# A Minibinder for FlgN, Swap by Swap

Our target is the flagellar protein FlgN from Enterococcus.

Here is its sequence: MDDKLQAKKTYYQKFLGYTEQQILELSTSIADQQKLLVKPENNEFEQKILVKKLASDKRKMQSFLNGEGLLRSILQQLDNIHTTIANQDQNNSLWNRFFRSSSNELANHQKLLHTYELLFEEIMKGLYSDTQKASPYKKLVPKERYR

The site we are looking at is a helical surface, and facing it is a minibinder of 94 residues.

The binder starts from this sequence: HIEASEETIDELAGILAGHVAPLARKVRAGESTPEEEAEMKKTLSRMAKKYSPRSAVRAVRRVLDSPDLTAGDFIAVVDAFAPVMLEVENEEEA

Computed backbone of the complex, before any changes:
């Protein structure tokens, strides 16, 4: 159980690390483009290109911020599961009266994790597989459920 | 549960973006009244009871396509909807 949880944690941590790097790079690119956009020597053509690039980078950044949030929620649920298992082991003899409550807590965290994983699979993996050559998700996971 | 048509998915996404997101933003910030939180949960519970989890995920995905919403809005909606889907599932199993 712990080995499987750790493997999942490592998997999503790689996506989180990549996502944080992309957000940093995009933040720098957006700032640089904003400085270039206000230069008085730009001609109309240069202005148009900068506006389009800025809009594209902002959309990419929004997508990675969405992904970051989902990844942090997934990692939080993995931590919740780990903590619940540890607490169940520590208090097992005291839980005869509350046994149903303890079982329900672990099951609830596992179902919530499953919900966030479905959202990641259906919504976010396309972002990481289709647009990022350096992405840890270079091997495609099929997107049948998304379509 | 009902599998939603594409037109229904668009309608659900509109409700999530227009009605749920402002409420979820307040709830996530700890700035909601109990009435605002209850209204949010009531709206989400109706969706979760009527439509399949797959349809709910498609509606949430459609919120991402809205140019009017921030990443914070999206995450607020997801963090509100996921527990409600679980609550409805647990009630149906009882």
């Amino acid at each position: 159980m712990d080995d499987k949880l750790q493997a999942k944690k490592t998997y999503y941590q790689k996506f989180l690390g990549y996502t944080e790097q992309q957000i940093l790079e995009l933040s720098t690119s957006i700032a640089d483009q904003q400085k270039l956009l206000v230069k008085p020597e730009n001609n109309e053509f240069e202005q148009k290109i900068l506006v389009k690039k800025l809009a594209s980078d902002k959309r990419k950044m929004q997508s990675f911020l969405n992904g970051e949030g989902l990844l942090r929620s997934i990692l939080q649920q993995l931590d919740n599961i780990h903590t619940t298992i540890a607490n169940q082991d520590q208090n097992n003899s005291l839980w005869n009266r509350f046994f149903r409550s303890s079982s329900n807590e672990l099951a609830n965290h596992q179902k919530l994790l499953h919900t966030y994983e479905l959202l990641f699979e259906e919504i976010m993996k396309g972002l990481y597989s289709d647009t990022q050559k350096a992405s840890p998700y270079k091997k495609l996971v099929p997107k049948e459920r998304y379509r | 549960h009902i599998e939603a048509s594409e037109e229904t998915i668009d309608e659900l996404a509109g409700i999530l973006a227009g009605h749920v997101a402002p409420l979820a933003r307040k709830v996530r910030a700890g700035e909601s009244t109990p009435e605002e939180e209850a209204e949010m949960k009531k709206t989400l519970s109706r969706m979760a009871k009527k439509y399949s989890p797959r349809s709910a995920v498609r509606a949430v995905r459609r919120v991402l396509d809205s140019p009017d919403l921030t990443a914070g809005d999206f995450i607020a909606v997801v963090d509100a909807f996921a527990p409600v889907m679980l609550e409805v599932e647990n009630e149906e199993e009882a």

On the target, the site brings together the stretch from Arg59 to Ser73 and the stretch from Asn108 to Ile123. It mixes hydrophobic side chains, such as Leu70, Leu119 and Ile123, with polar groups on Asn66, Lys111, Tyr116 and Glu122. The binder meets it with helices 3 and 4.

All the structures and binding outcomes here are computed predictions, and none is measured in an assay. Each trial makes one swap in the binder and compares it with the baseline, meaning the best design so far.

## Where helices 3 and 4 meet the target

Trial 1 changes Asp79 to Met, on helix 4. This variant is predicted to be a weaker binder than the baseline. The aspartate forms a hydrogen bond with the target's Tyr116, and with methionine the binder can no longer be placed reliably on the target. Losing that bond is a plausible cause, though we have no trustworthy new contacts to check. We keep the aspartate.

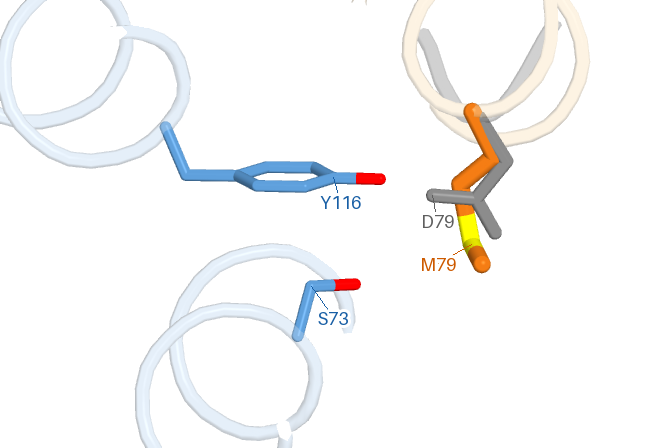
Asp79 to Met is laid onto the earlier design's pose, with the old side chain gray, the new one orange, and target Ser73 and Tyr116 blue. These views use one predicted model apiece and draw its polar contacts as dashes; the description keeps to bonds found in a majority of the models.

In trial 2 we put Arg61 to Lys into helix 3, and the target is expected to find the binder an essentially unchanged partner. Arginine rests against the target's Ile123, and so does lysine. Both are long, flexible and positively charged, so they probably do much the same job. The baseline stays as it is.

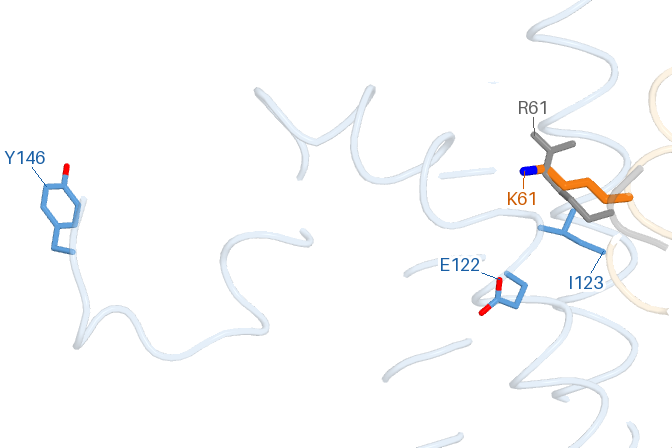
Arg61 to Lys is shown with target Glu122, Ile123 and Tyr146.

Trial 3 is Arg58 to Tyr, also on helix 3. Benchmarked against the baseline, it ranks lower for predicted binding. This arginine has no consistent contact with the target in the starting design, yet the tyrosine variant has no well-defined binding position. The contacts don't explain the loss, and we set the swap aside.

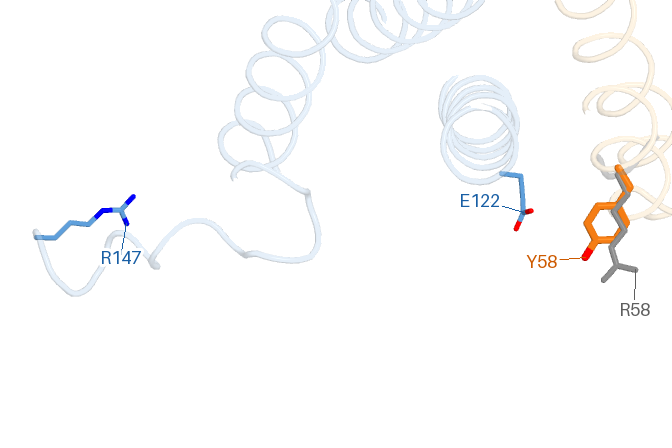
Arg58 to Tyr appears alongside target Glu122 and Arg147.

Back on helix 4, trial 4 takes Ala82 to Arg, which is modelled as a weaker binder than the baseline. The alanine's methyl group lies against the target's Tyr116. With arginine, the arrangement of the complex becomes uncertain. A long, charged side chain may simply not fit where the helix comes so close, and the alanine stays.

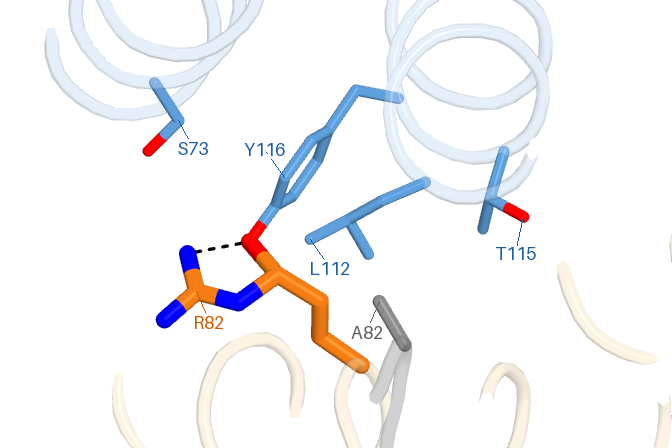
Ala82 to Arg is drawn with target Ser73, Leu112, Thr115 and Tyr116.

Trial 5 introduces Asp79 to Tyr, and the prediction is that the target finds this a looser partner. We give up the aspartate that bonds to the target's Tyr116, and again no dependable placement emerges. Tyrosine can form hydrogen bonds too, but its hydroxyl sits at the far end of a bulky ring, presumably a poor substitute for a short carboxylate. We are still on the starting design.

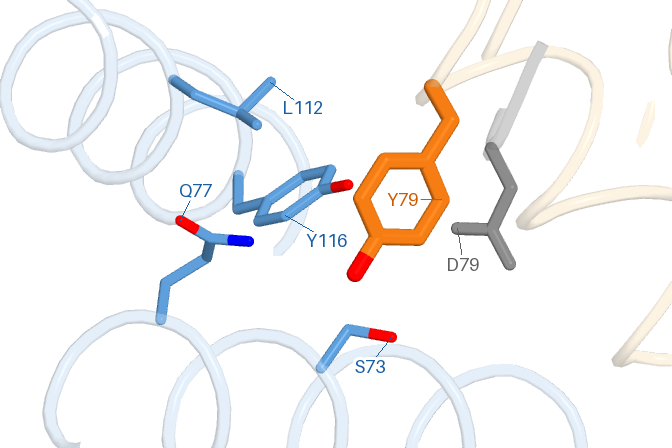
Asp79 to Tyr is shown with target Ser73, Gln77, Leu112 and Tyr116.

Trial 6 moves one residue back along helix 4, with Val78 to Ala. Against the baseline, this variant ranks far higher for predicted binding. Valine presses on the target's Tyr116, whereas alanine only grazes that residue, Leu70 and Leu119. But look along the helix: the binder's Phe81 and Ala82 now reach target Thr115, and its Leu86 reaches target Leu112. On helix 3, Val57 lets go of target Glu122, and Arg61 of target Ile123.

One reading is that the branched valine props helix 4 away from the surface, and the smaller alanine lets it settle. Alanine also favors helical structure more than valine does. We carry Ala78 forward.

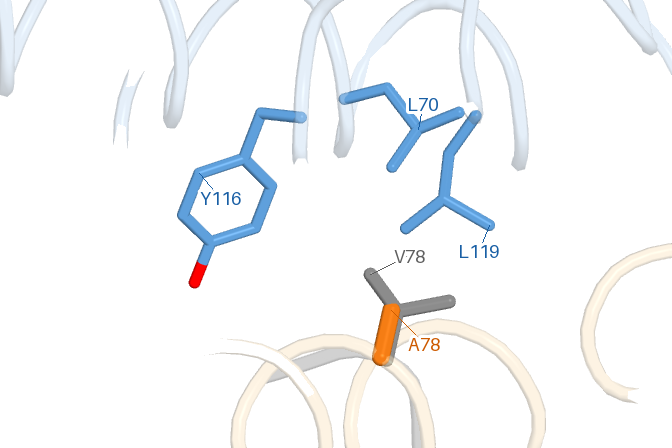
Val78 to Ala is drawn with target Leu70, Tyr116 and Leu119.

Trial 7 is Arg61 to Val, on helix 3, and the variant is predicted to bind more strongly than the baseline. The arginine at this stage leans on the target's Glu122. Valine keeps that contact and also nestles against target Leu119, Ile123 and Tyr128. A compact hydrophobic group seems to suit this largely nonpolar patch better than arginine or lysine.

The neighbors shift as well. The binder's Arg58 comes to rest on target Glu122, while its Arg54 leaves target Tyr146 and approaches the like charge of target Lys125. Val61 joins the baseline.

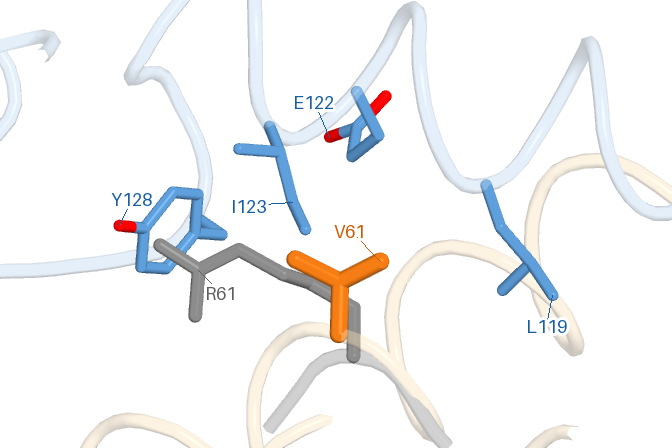
Arg61 to Val appears with target Leu119, Glu122, Ile123 and Tyr128.

## The end of helix 4 and the rim by target Glu122

Trial 8 puts Asn90 to Tyr near the end of helix 4, and the target is expected to find the result a looser partner. Asparagine makes hydrogen bonds to the target's Asn108 and Lys111, while tyrosine holds only the one to Asn108. The binder's Pro83 picks up a contact with target Leu112, but that apparently does not make up the difference. We keep Asn90.

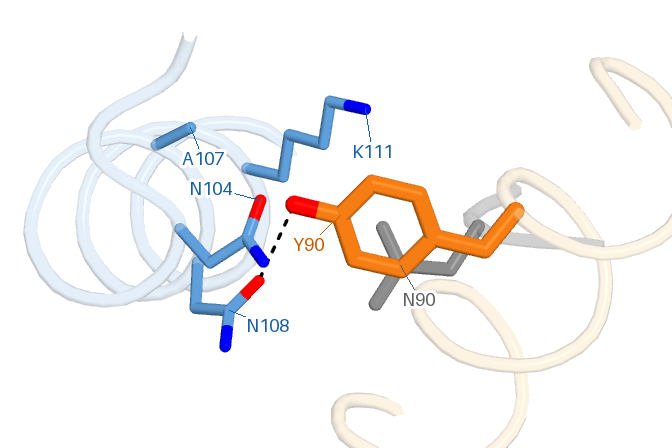
Asn90 to Tyr is shown with target Asn104, Ala107, Asn108 and Lys111.

Trial 9, Arg58 to Lys on helix 3, ranks about level with the baseline for computed binding. By now the arginine lies against the target's Glu122 and forms a salt bridge with it, while lysine only brushes it. Perhaps this bridge contributes little, or perhaps a positive charge nearby is enough. Arginine remains in place.

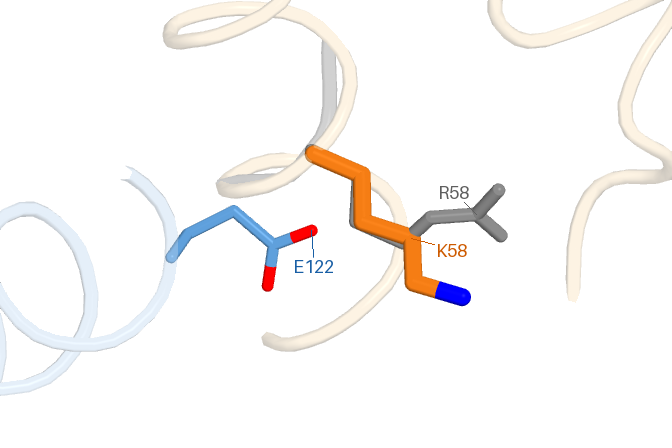
Arg58 to Lys is drawn beside target Glu122.

Trial 10 changes Leu86 to Phe, on helix 4. This variant is predicted to be a much weaker binder than the baseline. Leucine fits among the target's Asn108, Lys111 and Leu112, and phenylalanine retains only Lys111. The binder's Asn90 also loses its hydrogen bond to target Asn108, and its Ile75 comes off target Leu70. Both leucine and phenylalanine are hydrophobic, so shape is the likely problem, with the rigid ring nudging the helix out of position. Leucine stays.

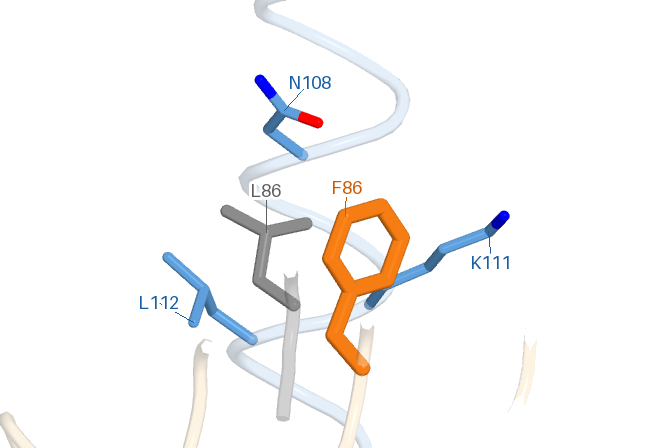
Leu86 to Phe appears with target Asn108, Lys111 and Leu112.

## Around target Asn66 and Tyr116

With trial 11 we introduce Leu64 to Gln on helix 3, and the target is predicted to find the binder a tighter partner. Leucine sits against the target's Asn66, Ile123 and Tyr128. Glutamine trades that packing for a hydrogen bond to Asn66. Burying an amide without a partner costs energy, so supplying one may be worth more here than the hydrophobic contact given up. Gln64 goes into the baseline.

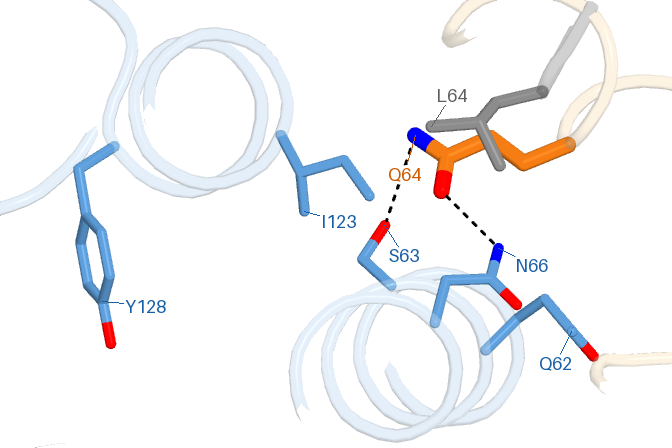
Leu64 to Gln is shown with target Gln62, Ser63, Asn66, Ile123 and Tyr128.

Trial 12 is Asp79 to Ile, on helix 4. Compared with the baseline, it ranks far lower for predicted binding. The hydrogen bond to the target's Tyr116 disappears, and isoleucine scarcely reaches that residue. Its side chain has no polar group, so we appear to lose a specific interaction and get almost no packing in return. We keep the aspartate.

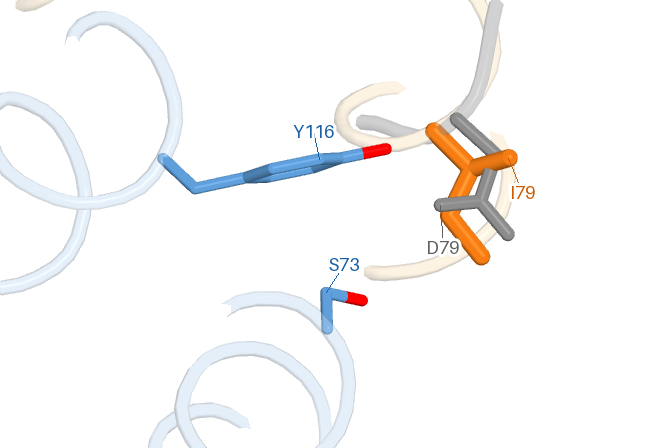
Asp79 to Ile is drawn with target Ser73 and Tyr116.

Trial 13 repeats Asp79 to Met on the present baseline, and the variant is modelled as a far weaker binder. This time we can read the contacts. Methionine lies against the target's Tyr116 without the hydrogen bond, while the binder's Val57 and Ile75 lose the contacts they currently have with target Glu122 and Leu70, respectively. With methionine, tyrosine and isoleucine all falling short, we can infer that this position needs a short hydrogen-bonding group. Asp79 stays.

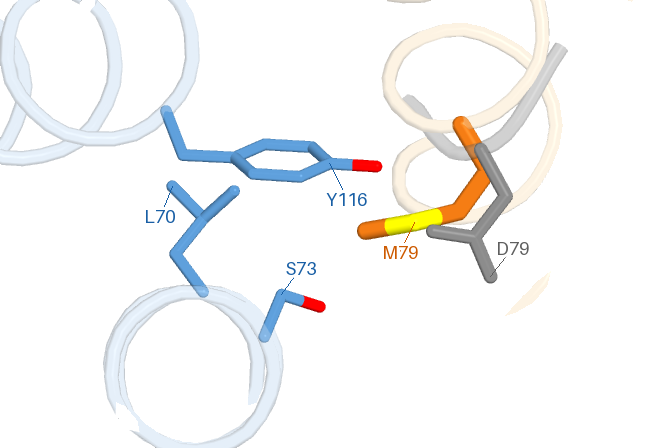
Asp79 to Met appears with target Leu70, Ser73 and Tyr116.

In trial 14 the swap is Ala78 to Gly, which is expected to give the target a looser partner. Alanine lightly touches the target's Leu70, Tyr116 and Leu119, and glycine keeps only a faint contact with Tyr116. Removing the methyl group may leave a gap, and glycine also tends to destabilize helices. So valine seems too large here and glycine too small, and we hold on to alanine.

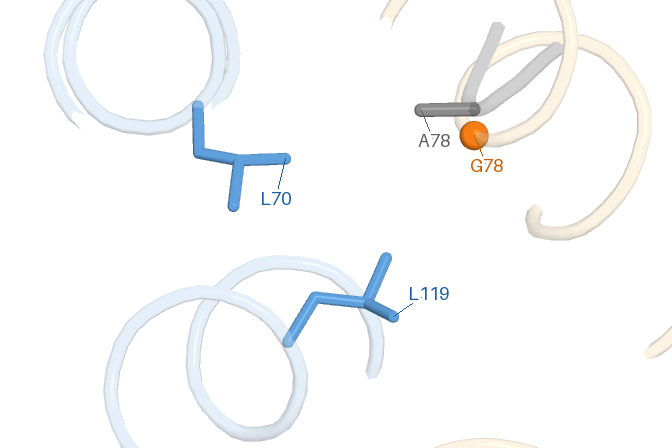
Ala78 to Gly is shown with target Leu70 and Leu119.

## Helix 3 along target Leu118 and Leu119

Trial 15 takes Pro53 to Glu, early in helix 3. Benchmarked against the baseline, it ranks about equally for predicted binding. Proline makes no lasting contact with the target, while glutamate reaches the target's Leu118. A leucine offers a carboxylate no polar partner, which may be why the added contact brings no clear benefit. The baseline keeps its proline.

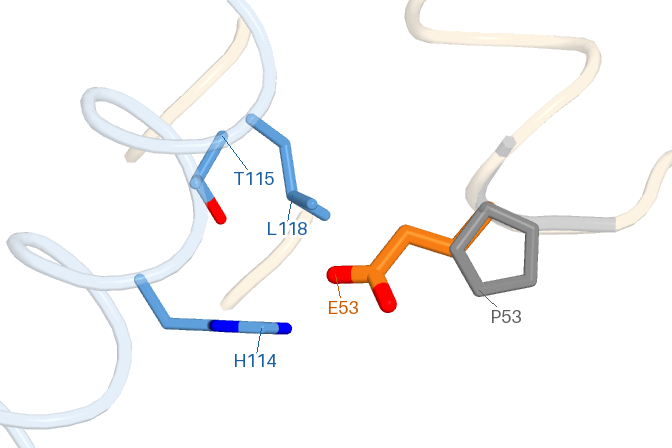
Pro53 to Glu is drawn with target His114, Thr115 and Leu118.

Trial 16 is Val60 to Met, further along helix 3, and this variant is predicted to bind far more weakly than the baseline. Either side chain rests on the target's Leu119, so we have to look at the neighbors. The binder's Val57 and Arg58 stop packing against target Glu122, and its Val61 comes off target Leu119.

New contacts do appear, from binder Gln64, Ala71 and Glu89 to target Ile123, Asn66 and Lys111, respectively. The pattern suggests that the longer methionine shifts the whole binder into a less favorable seat. We keep Val60.

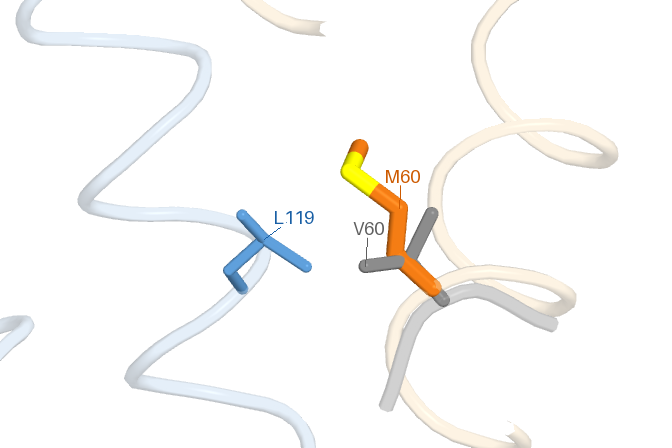
Val60 to Met is shown beside target Leu119.

## The whole interface

The best design overall carries Val78 to Ala, Arg61 to Val and Leu64 to Gln, and it ranks far above the start for predicted binding, with a confidently modelled interface.

Here is its sequence: HIEASEETIDELAGILAGHVAPLARKVRAGESTPEEEAEMKKTLSRMAKKYSPRSAVRAVVRVQDSPDLTAGDFIAVADAFAPVMLEVENEEEA

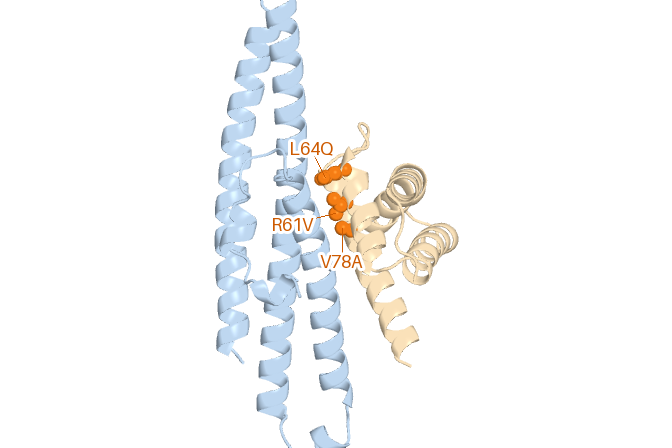
The whole final complex shows the target in pale blue and the binder in pale orange, with the side chains that differ from the start as orange spheres.

So what does this target want from a binder? On helix 3, the predictions favor compact hydrophobic side chains, with Val57, Val60 and Val61 gathered around the target's Leu119. At position 64 they favor a hydrogen-bonding partner for target Asn66. Position 58 accepts either arginine or lysine near target Glu122.

On helix 4, they favor a close fit: alanine at 78 and 82, aspartate at 79 for target Tyr116, leucine at 86, and asparagine at 90 for target Asn108 and Lys111. The binder's Ala71, Phe74, Ile75 and Phe81 add hydrophobic packing, and its Asp65 and Glu93 form salt bridges to target Arg59 and Lys111, though no trial tests those positions.

The swaps to avoid, on these predictions, put bulkier side chains at binder positions 60, 78, 82, 86 or 90, tyrosine at 58, glycine at 78, or a hydrophobic or aromatic residue at 79. They favor side chains just large enough to let the helices sit close, with polar groups placed where the target offers a hydrogen bond.